The starting design was a 121-residue nanobody, seated across the helices and strands of an EthD domain-containing protein from Hypocreales.

Target: MAQVLIVYPSGPSFDLDYYLKKHMPLVSETWTSHGLLSWDVLTFQADAPYQVQATLYWESLEAFEKAAGQEGTAKIFADIPNYTTAQAVILKGKVVGKKSD

Starting nanobody: EVQLVESGGGLVQAGGSLRLSCAASGFTFSSYNMDWYRQAPGKQRVVVASISSSGVINYSNSVKGRFTISRDNAKNTVYLQMNSLKPEDTAVYYCAAWSVDSLPSGNFFYWGQGTQVTVSS

Folding the sequences together gives this model.
Amino acid sequence: MAQVLIVYPSGPSFDLDYYLKKHMPLVSETWTSHGLLSWDVLTFQADAPYQVQATLYWESLEAFEKAAGQEGTAKIFADIPNYTTAQAVILKGKVVGKKSD
Amino acid sequence: EVQLVESGGGLVQAGGSLRLSCAASGFTFSSYNMDWYRQAPGKQRVVVASISSSGVINYSNSVKGRFTISRDNAKNTVYLQMNSLKPEDTAVYYCAAWSVDSLPSGNFFYWGQGTQVTVSS
Repeated sequence: MAQVLIVYPSGPSFDLDYYLKKHMPLVSETWTSHGLLSWDVLTFQADAPYQVQATLYWESLEAFEKAAGQEGTAKIFADIPNYTTAQAVILKGKVVGKKSD
Repeated sequence: EVQLVESGGGLVQAGGSLRLSCAASGFTFSSYNMDWYRQAPGKQRVVVASISSSGVINYSNSVKGRFTISRDNAKNTVYLQMNSLKPEDTAVYYCAAWSVDSLPSGNFFYWGQGTQVTVSS
């Protein structure tokens, strides 16, 4: 199981309503059949260096990299200007431990 | 500093041709996928052509057979040859660069500033 974090720096405007109601459903529509399991979105406290994070839960990093190479991914990237000009930072990770009880 | 600088836009009559260029700097160009997008007034930005880091090319149906994307990794440049232009091709054209497999962290997607293409009837 892998996590891909998309983190938006503070400063630029960010339309959170559009992101949650339009962008993230587009992400699900595009990638769920390619190994995207789930996602969540969080905001940070005022004055944090980052304003929004999406966490994408993937079957594996390989699945994410294959999905990102699909033709449909261009629609995801083309939608970004509709909610922000912030330059996202991507972090790709594997879960190496967790507590479930 | 990452830069993507488009050029080659302008005013052209229907049936004409233009060649767009996008000069890239500040990242390992050969490792990135390169796209051309366009945005007509009041419309969403859409992809028209793509060329992967390994050379795989895709076109939207609206431009297939008329537009040709190419890249020159030695010059860090991607091109869009636009033939048989139509008034509906009028838009701002944007270069984009992206990669998901070259960095454990960092920005995975960059936009250019755009170049205007106007096709008169």

The binder's CDR3 loop laid Trp98, Phe108 and Phe109 against target Phe77 and made backbone hydrogen bonds to target Ile90 and Lys92. Its framework covered target Ala74, Ala78 and Pro81. Numbering is sequential along each chain. All structures and outcomes here were computed rather than measured, and real binding may differ.

## Step 1: Asp101→Trp

Binder Asp101, in CDR3, only grazed target Glu65 and Lys92. With Asp101→Trp, the binder was predicted to hold the target less firmly. No reliable pose emerged to explain why, and the start remained the running best.

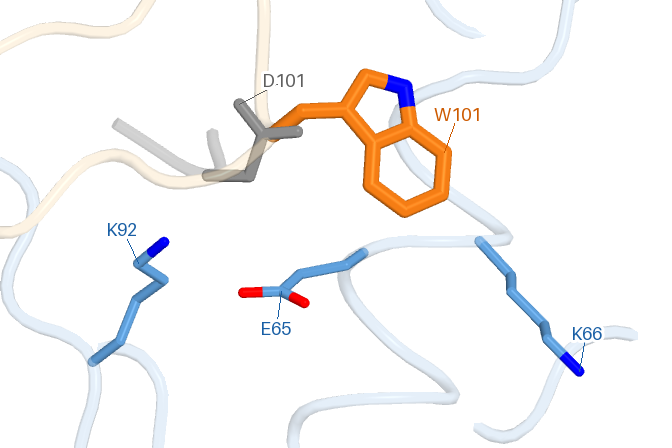
Asp101→Trp, with the old side chain gray, the new one orange, and target Glu65, Lys66 and Lys92 blue. Each close-up shows one of several predicted models, with close polar atoms joined by dashes; only those that persist from model to model count as bonds in the text.

## Step 2: Val100→Ile and Phe109→Leu

In CDR3, Val100 rested against target Phe64, Glu65 and Ala68, and Phe109 against target Phe77. The double mutant was a far stronger predicted binder and became the running best.

Both new residues kept those partners. Binder Asp101 gained a salt bridge to target Lys92, while binder Tyr37 and Leu103 reached target Ala74 and Leu91, respectively. The reshaped hydrophobic pair may have seated the loop better, though neither mutation was tested alone.

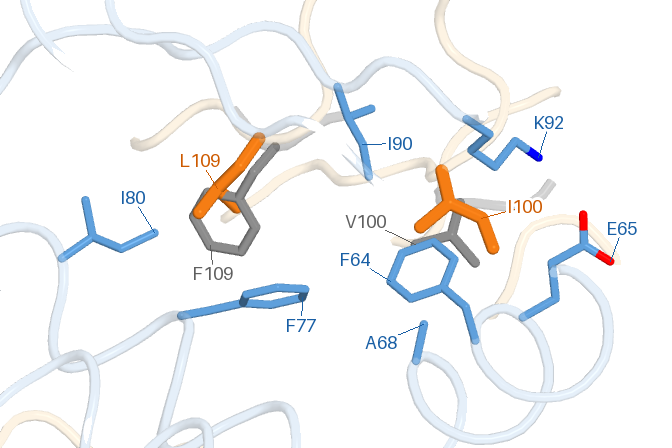
Val100→Ile and Phe109→Leu, with target Phe64, Glu65, Ala68 and Phe77.

## Step 3: Asp101→Trp

Binder Asp101 now paired with target Lys92, close to the like charge of target Glu65. As I read the prediction, tryptophan here was a large loss for binding. The ring only brushed target Glu65, Gly69 and Lys92, and other contacts with target Ala78 and Leu91 slipped. It apparently offered too little here to replace the salt bridge.

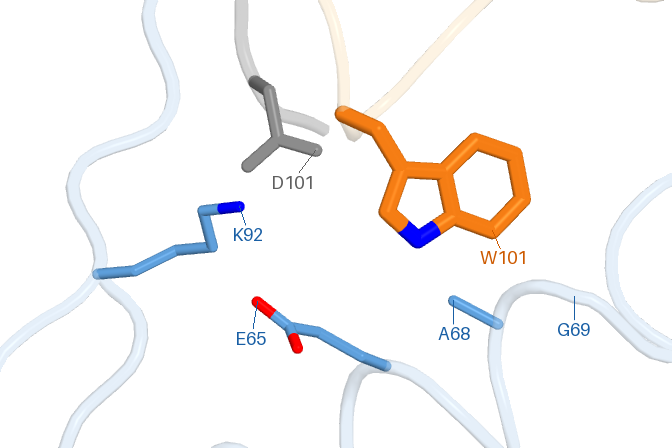
Asp101→Trp, with target Glu65, Gly69 and Lys92.

## Step 4: Asn58→Thr, Trp98→Phe and Leu103→Thr

Asn58, in CDR2, had no lasting target contact. In CDR3, Trp98 touched target Ala68 and Phe77, and Leu103 touched target Leu91. With these mutations, the modelled grip was far weaker. Phe98 kept only target Phe77, and neither threonine engaged steadily, so lost hydrophobic contact was a plausible cause.

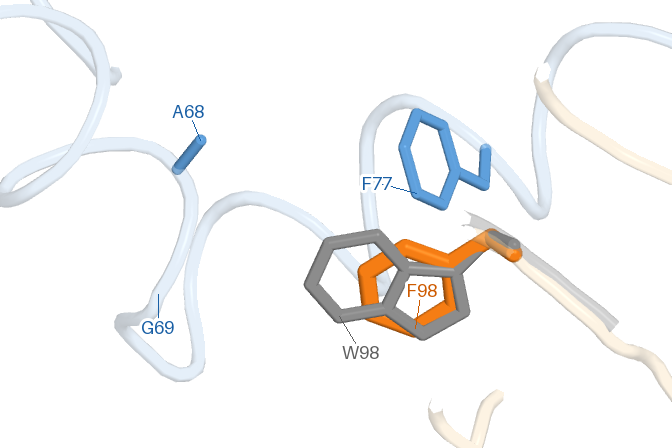
Trp98→Phe, with target Ala68, Gly69 and Phe77.

## Step 5: Trp98→Gln, Asp101→Ser and Leu109→Phe

Binder Trp98 and Leu109 both leaned on target Phe77, while Asp101 supplied the salt bridge. As a variant of the running best, this was a much weaker predicted binder. It could not be placed reliably, perhaps because it gave up an aromatic surface and a charge pair together.

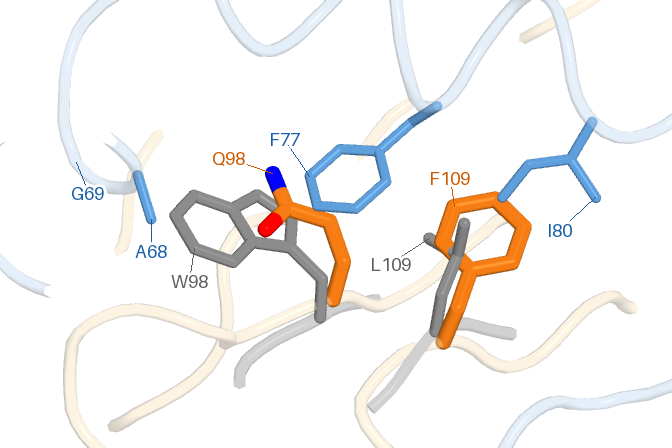
Leu109→Phe and Trp98→Gln, with target Ala68, Phe77 and Ile80.

## Step 6: Asp101→Ile

This mutation swapped the binder's acidic partner for target Lys92 for a branched hydrocarbon. To my eye, it was a large predicted loss. Ile101 touched target Glu65 and made a backbone hydrogen bond to target Lys92, but binder Tyr37, Arg45 and Ile100 each shed contact. The new interactions, including binder Gly106 bonding to target Ile90, seemingly did not repay those losses and the salt bridge.

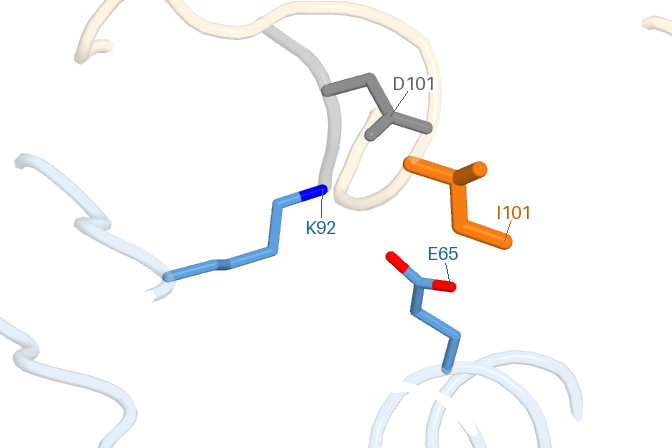
Asp101→Ile, with target Glu65 and Lys92.

## Step 7: Asn107→Ile

Asn107, in CDR3, lay against target loop residues Gln87 and Ala88. With isoleucine, the binder was expected to hold more firmly, and the mutation was carried forward. Ile107 kept only target Gln87, and binder Leu103 left target Leu91, but binder Gly106 regained its backbone bond to target Ile90. Isoleucine favors extended backbones, which may have helped that pairing.

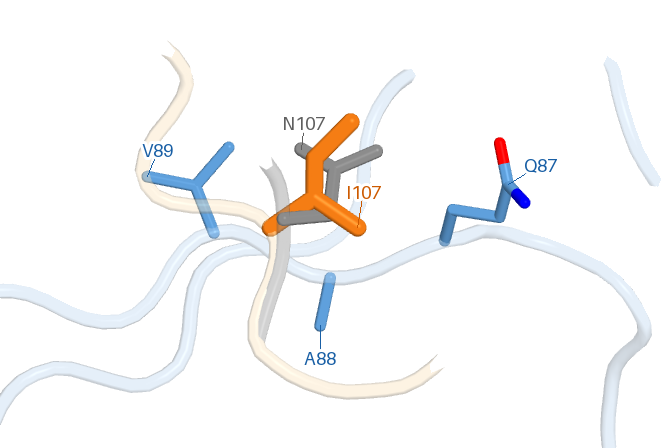
Asn107→Ile, with target Gln87, Ala88 and Val89.

## Step 8: Ser99→Asn, Asp101→Trp and Leu103→Thr

In CDR3, Ser99 and Leu103 had no consistent partner, and Asp101 still paired with target Lys92. This variant was a stronger predicted binder and became the running best.

Trp101 settled against target Glu65 and Gly69, with a backbone hydrogen bond to target Lys92. Asn99 stayed unengaged, Thr103 skimmed target Ile90, and binder Phe108 picked up target Ile6 and Val89. Since tryptophan alone had hurt, the changes at 99, 103 or 107 probably helped the loop accommodate it.

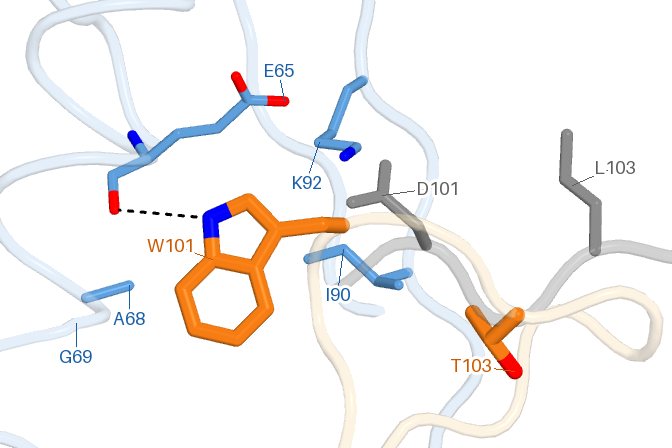
Asp101→Trp and Leu103→Thr, with target Glu65, Gly69, Ile90 and Lys92.

## Step 9: Ile100→Arg

Binder Ile100 sat among target Glu65, Ala68 and Ile90. I read arginine here as a large loss in computed binding. It kept the backbone bond to target Lys92 but traded those neighbors for target Gly69, and binder Gln44, Arg45 and Trp101 lost contacts. A long, charged side chain likely fitted poorly between helix and strand, even with a glutamate nearby.

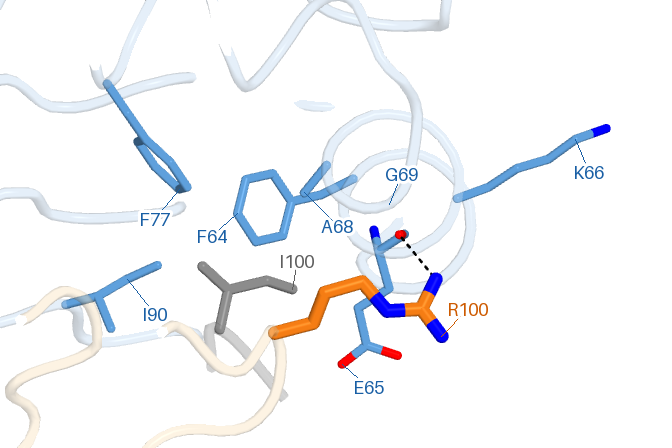
Ile100→Arg, with target Glu65, Ala68, Gly69 and Ile90.

## Step 10: Ile100→Gln, Phe108→Leu and Tyr110→Ser

In CDR3, Ile100 bridged target helix and strand, Phe108 nestled among target Ile6, Phe77, Ala88, Val89 and Ile90, and Tyr110 met target Gln87. With these mutations, the predicted hold was far looser. No dependable pose remained, possibly because so much nonpolar surface went at once.

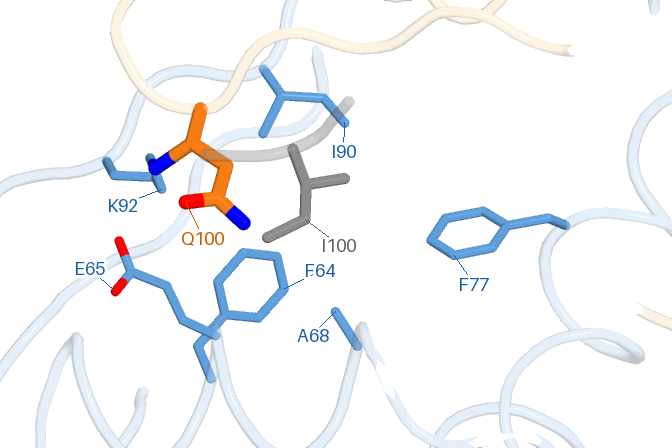
Ile100→Gln, with target Glu65, Ala68 and Ile90.

## Step 11: Asn58→Arg, Trp101→Arg and Phe108→Val

Binder Asn58 was unengaged, Trp101 covered target Glu65 and Gly69, and Phe108 occupied the hydrophobic patch beside target Phe77. Against the running best, this was a far weaker predicted binder, with an uncertain pose. Valine may have been too small for the patch, though either arginine could have contributed.

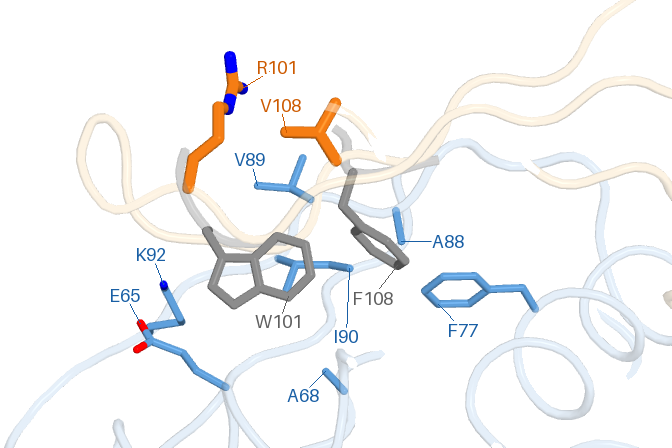
Phe108→Val and Trp101→Arg, with target Glu65, Phe77 and Ile90.

## Step 12: Gly106→Arg and Tyr110→Phe

Binder Gly106 bonded backbone to backbone with target Ile90, and Tyr110 rested on target Gln87. The way I saw it, this pair was a major predicted loss. With no trustworthy pose, I could only suspect that arginine crowded the strand pairing; the missing tyrosine hydroxyl might also have mattered.

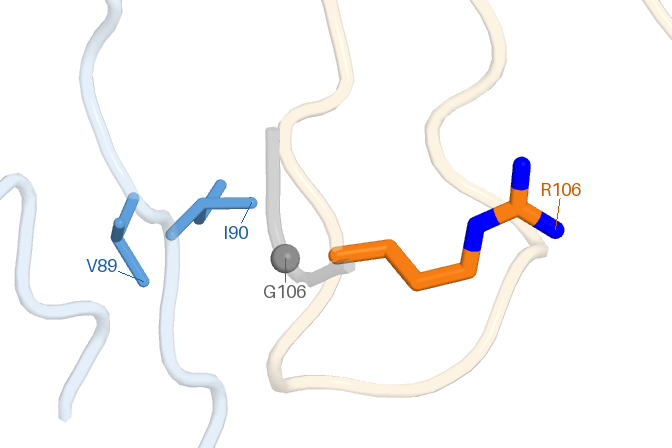
Gly106→Arg, with target Val89 and Ile90.

## Step 13: Ile107→Met and Phe108→Arg

Binder Ile107 touched target Gln87, next to Phe108 in its hydrophobic patch. With both replaced, the binder was expected to hold far less firmly, and it found no clear placement. The cost of burying a charge made Arg108 the likelier cause, though it was not isolated.

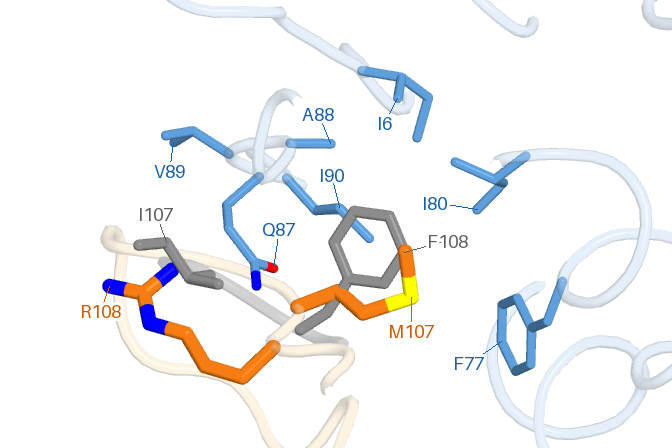
Phe108→Arg and Ile107→Met, with target Ile6, Phe77, Gln87 and Ile90.

## Step 14: Trp101→Asn

Binder Trp101 lay over target Glu65 and Gly69. As a variant of the running best, Trp101→Asn was a weaker predicted binder. Asparagine hydrogen-bonded to target Lys92 but gave up the helix contacts, and binder Phe108 lost target Val89. In this version of the loop, a broad ring seemed worth more than a small polar group.

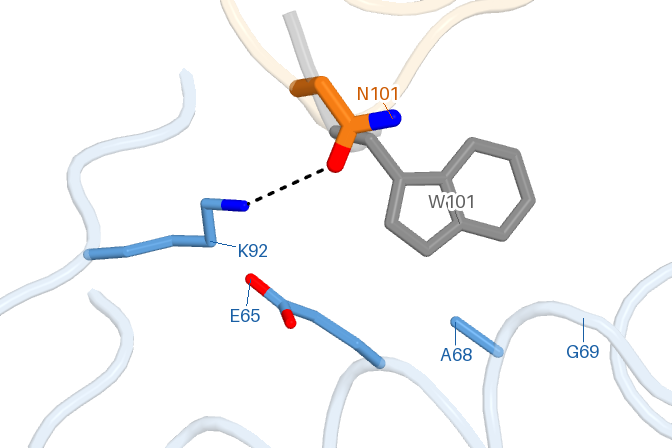
Trp101→Asn, with target Glu65, Gly69 and Lys92.

## Step 15: Ile107→Asn and Leu109→Phe

Binder Ile107 and Leu109, touching target Gln87 and Phe77 respectively, reverted to their starting identities. I took the result as a large predicted loss. No convincing pose remained to explain it, although the start had accommodated both residues, so their effect probably depended on the surrounding loop.

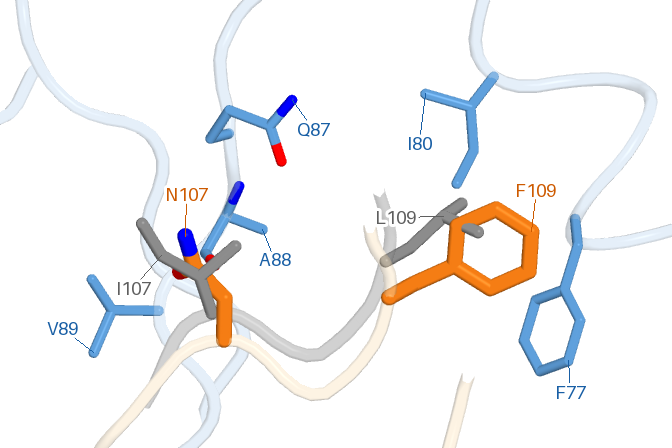
Ile107→Asn and Leu109→Phe, with target Phe77 and Gln87.

## Step 16: Ile100→Gly and Phe108→Met

Binder Ile100 and Phe108 both linked target Ile90 to the target's helical face. With these mutations, the computed hold was far weaker and the pose unresolved. Removing one side chain and making the other flexible may have hollowed out the interface.

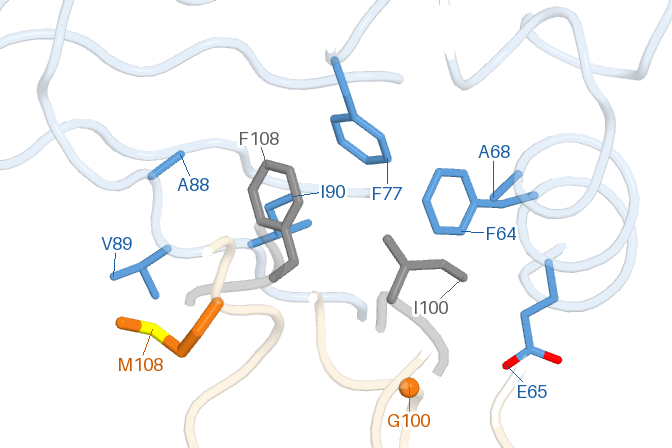
Phe108→Met and Ile100→Gly, with target Ala68, Phe77 and Ile90.

## The final design

The overall best came from step 8 and was predicted to bind far better than the start. It carried Ser99→Asn, Val100→Ile, Asp101→Trp, Leu103→Thr, Asn107→Ile and Phe109→Leu.

Final nanobody: EVQLVESGGGLVQAGGSLRLSCAASGFTFSSYNMDWYRQAPGKQRVVVASISSSGVINYSNSVKGRFTISRDNAKNTVYLQMNSLKPEDTAVYYCAAWNIWSTPSGIFLYWGQGTQVTVSS

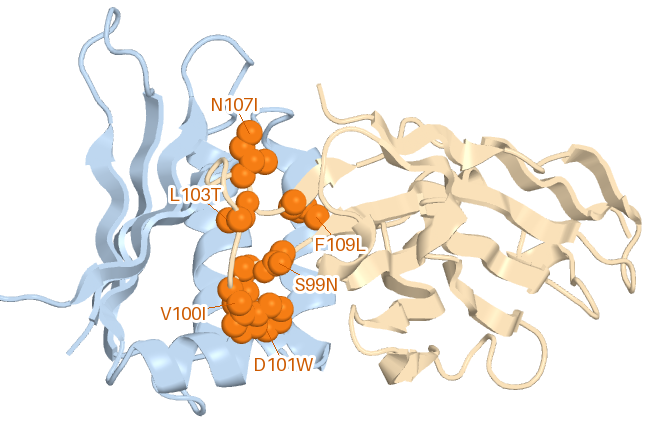
The final complex, with the target pale blue, the binder pale orange and side chains that differ from the start as orange spheres.

For this target, the predictions favored a hydrophobic CDR3 spanning helices and strands: isoleucine at 100, phenylalanine at 108, and Trp98 and Leu109 against target Phe77, though much of that evidence came from combined mutations. They favored Gly106 for backbone pairing, with isoleucine beside it, while framework Tyr37, Arg45, Val47 and Trp111 covered the adjoining helical surface. Binder position 101 depended on context, suiting a salt-bridging aspartate in the earlier loop and tryptophan in the later one. The changes to avoid were charged or smaller side chains at 100 and 108 and, more tentatively, bulk at 106 or a smaller residue at 98.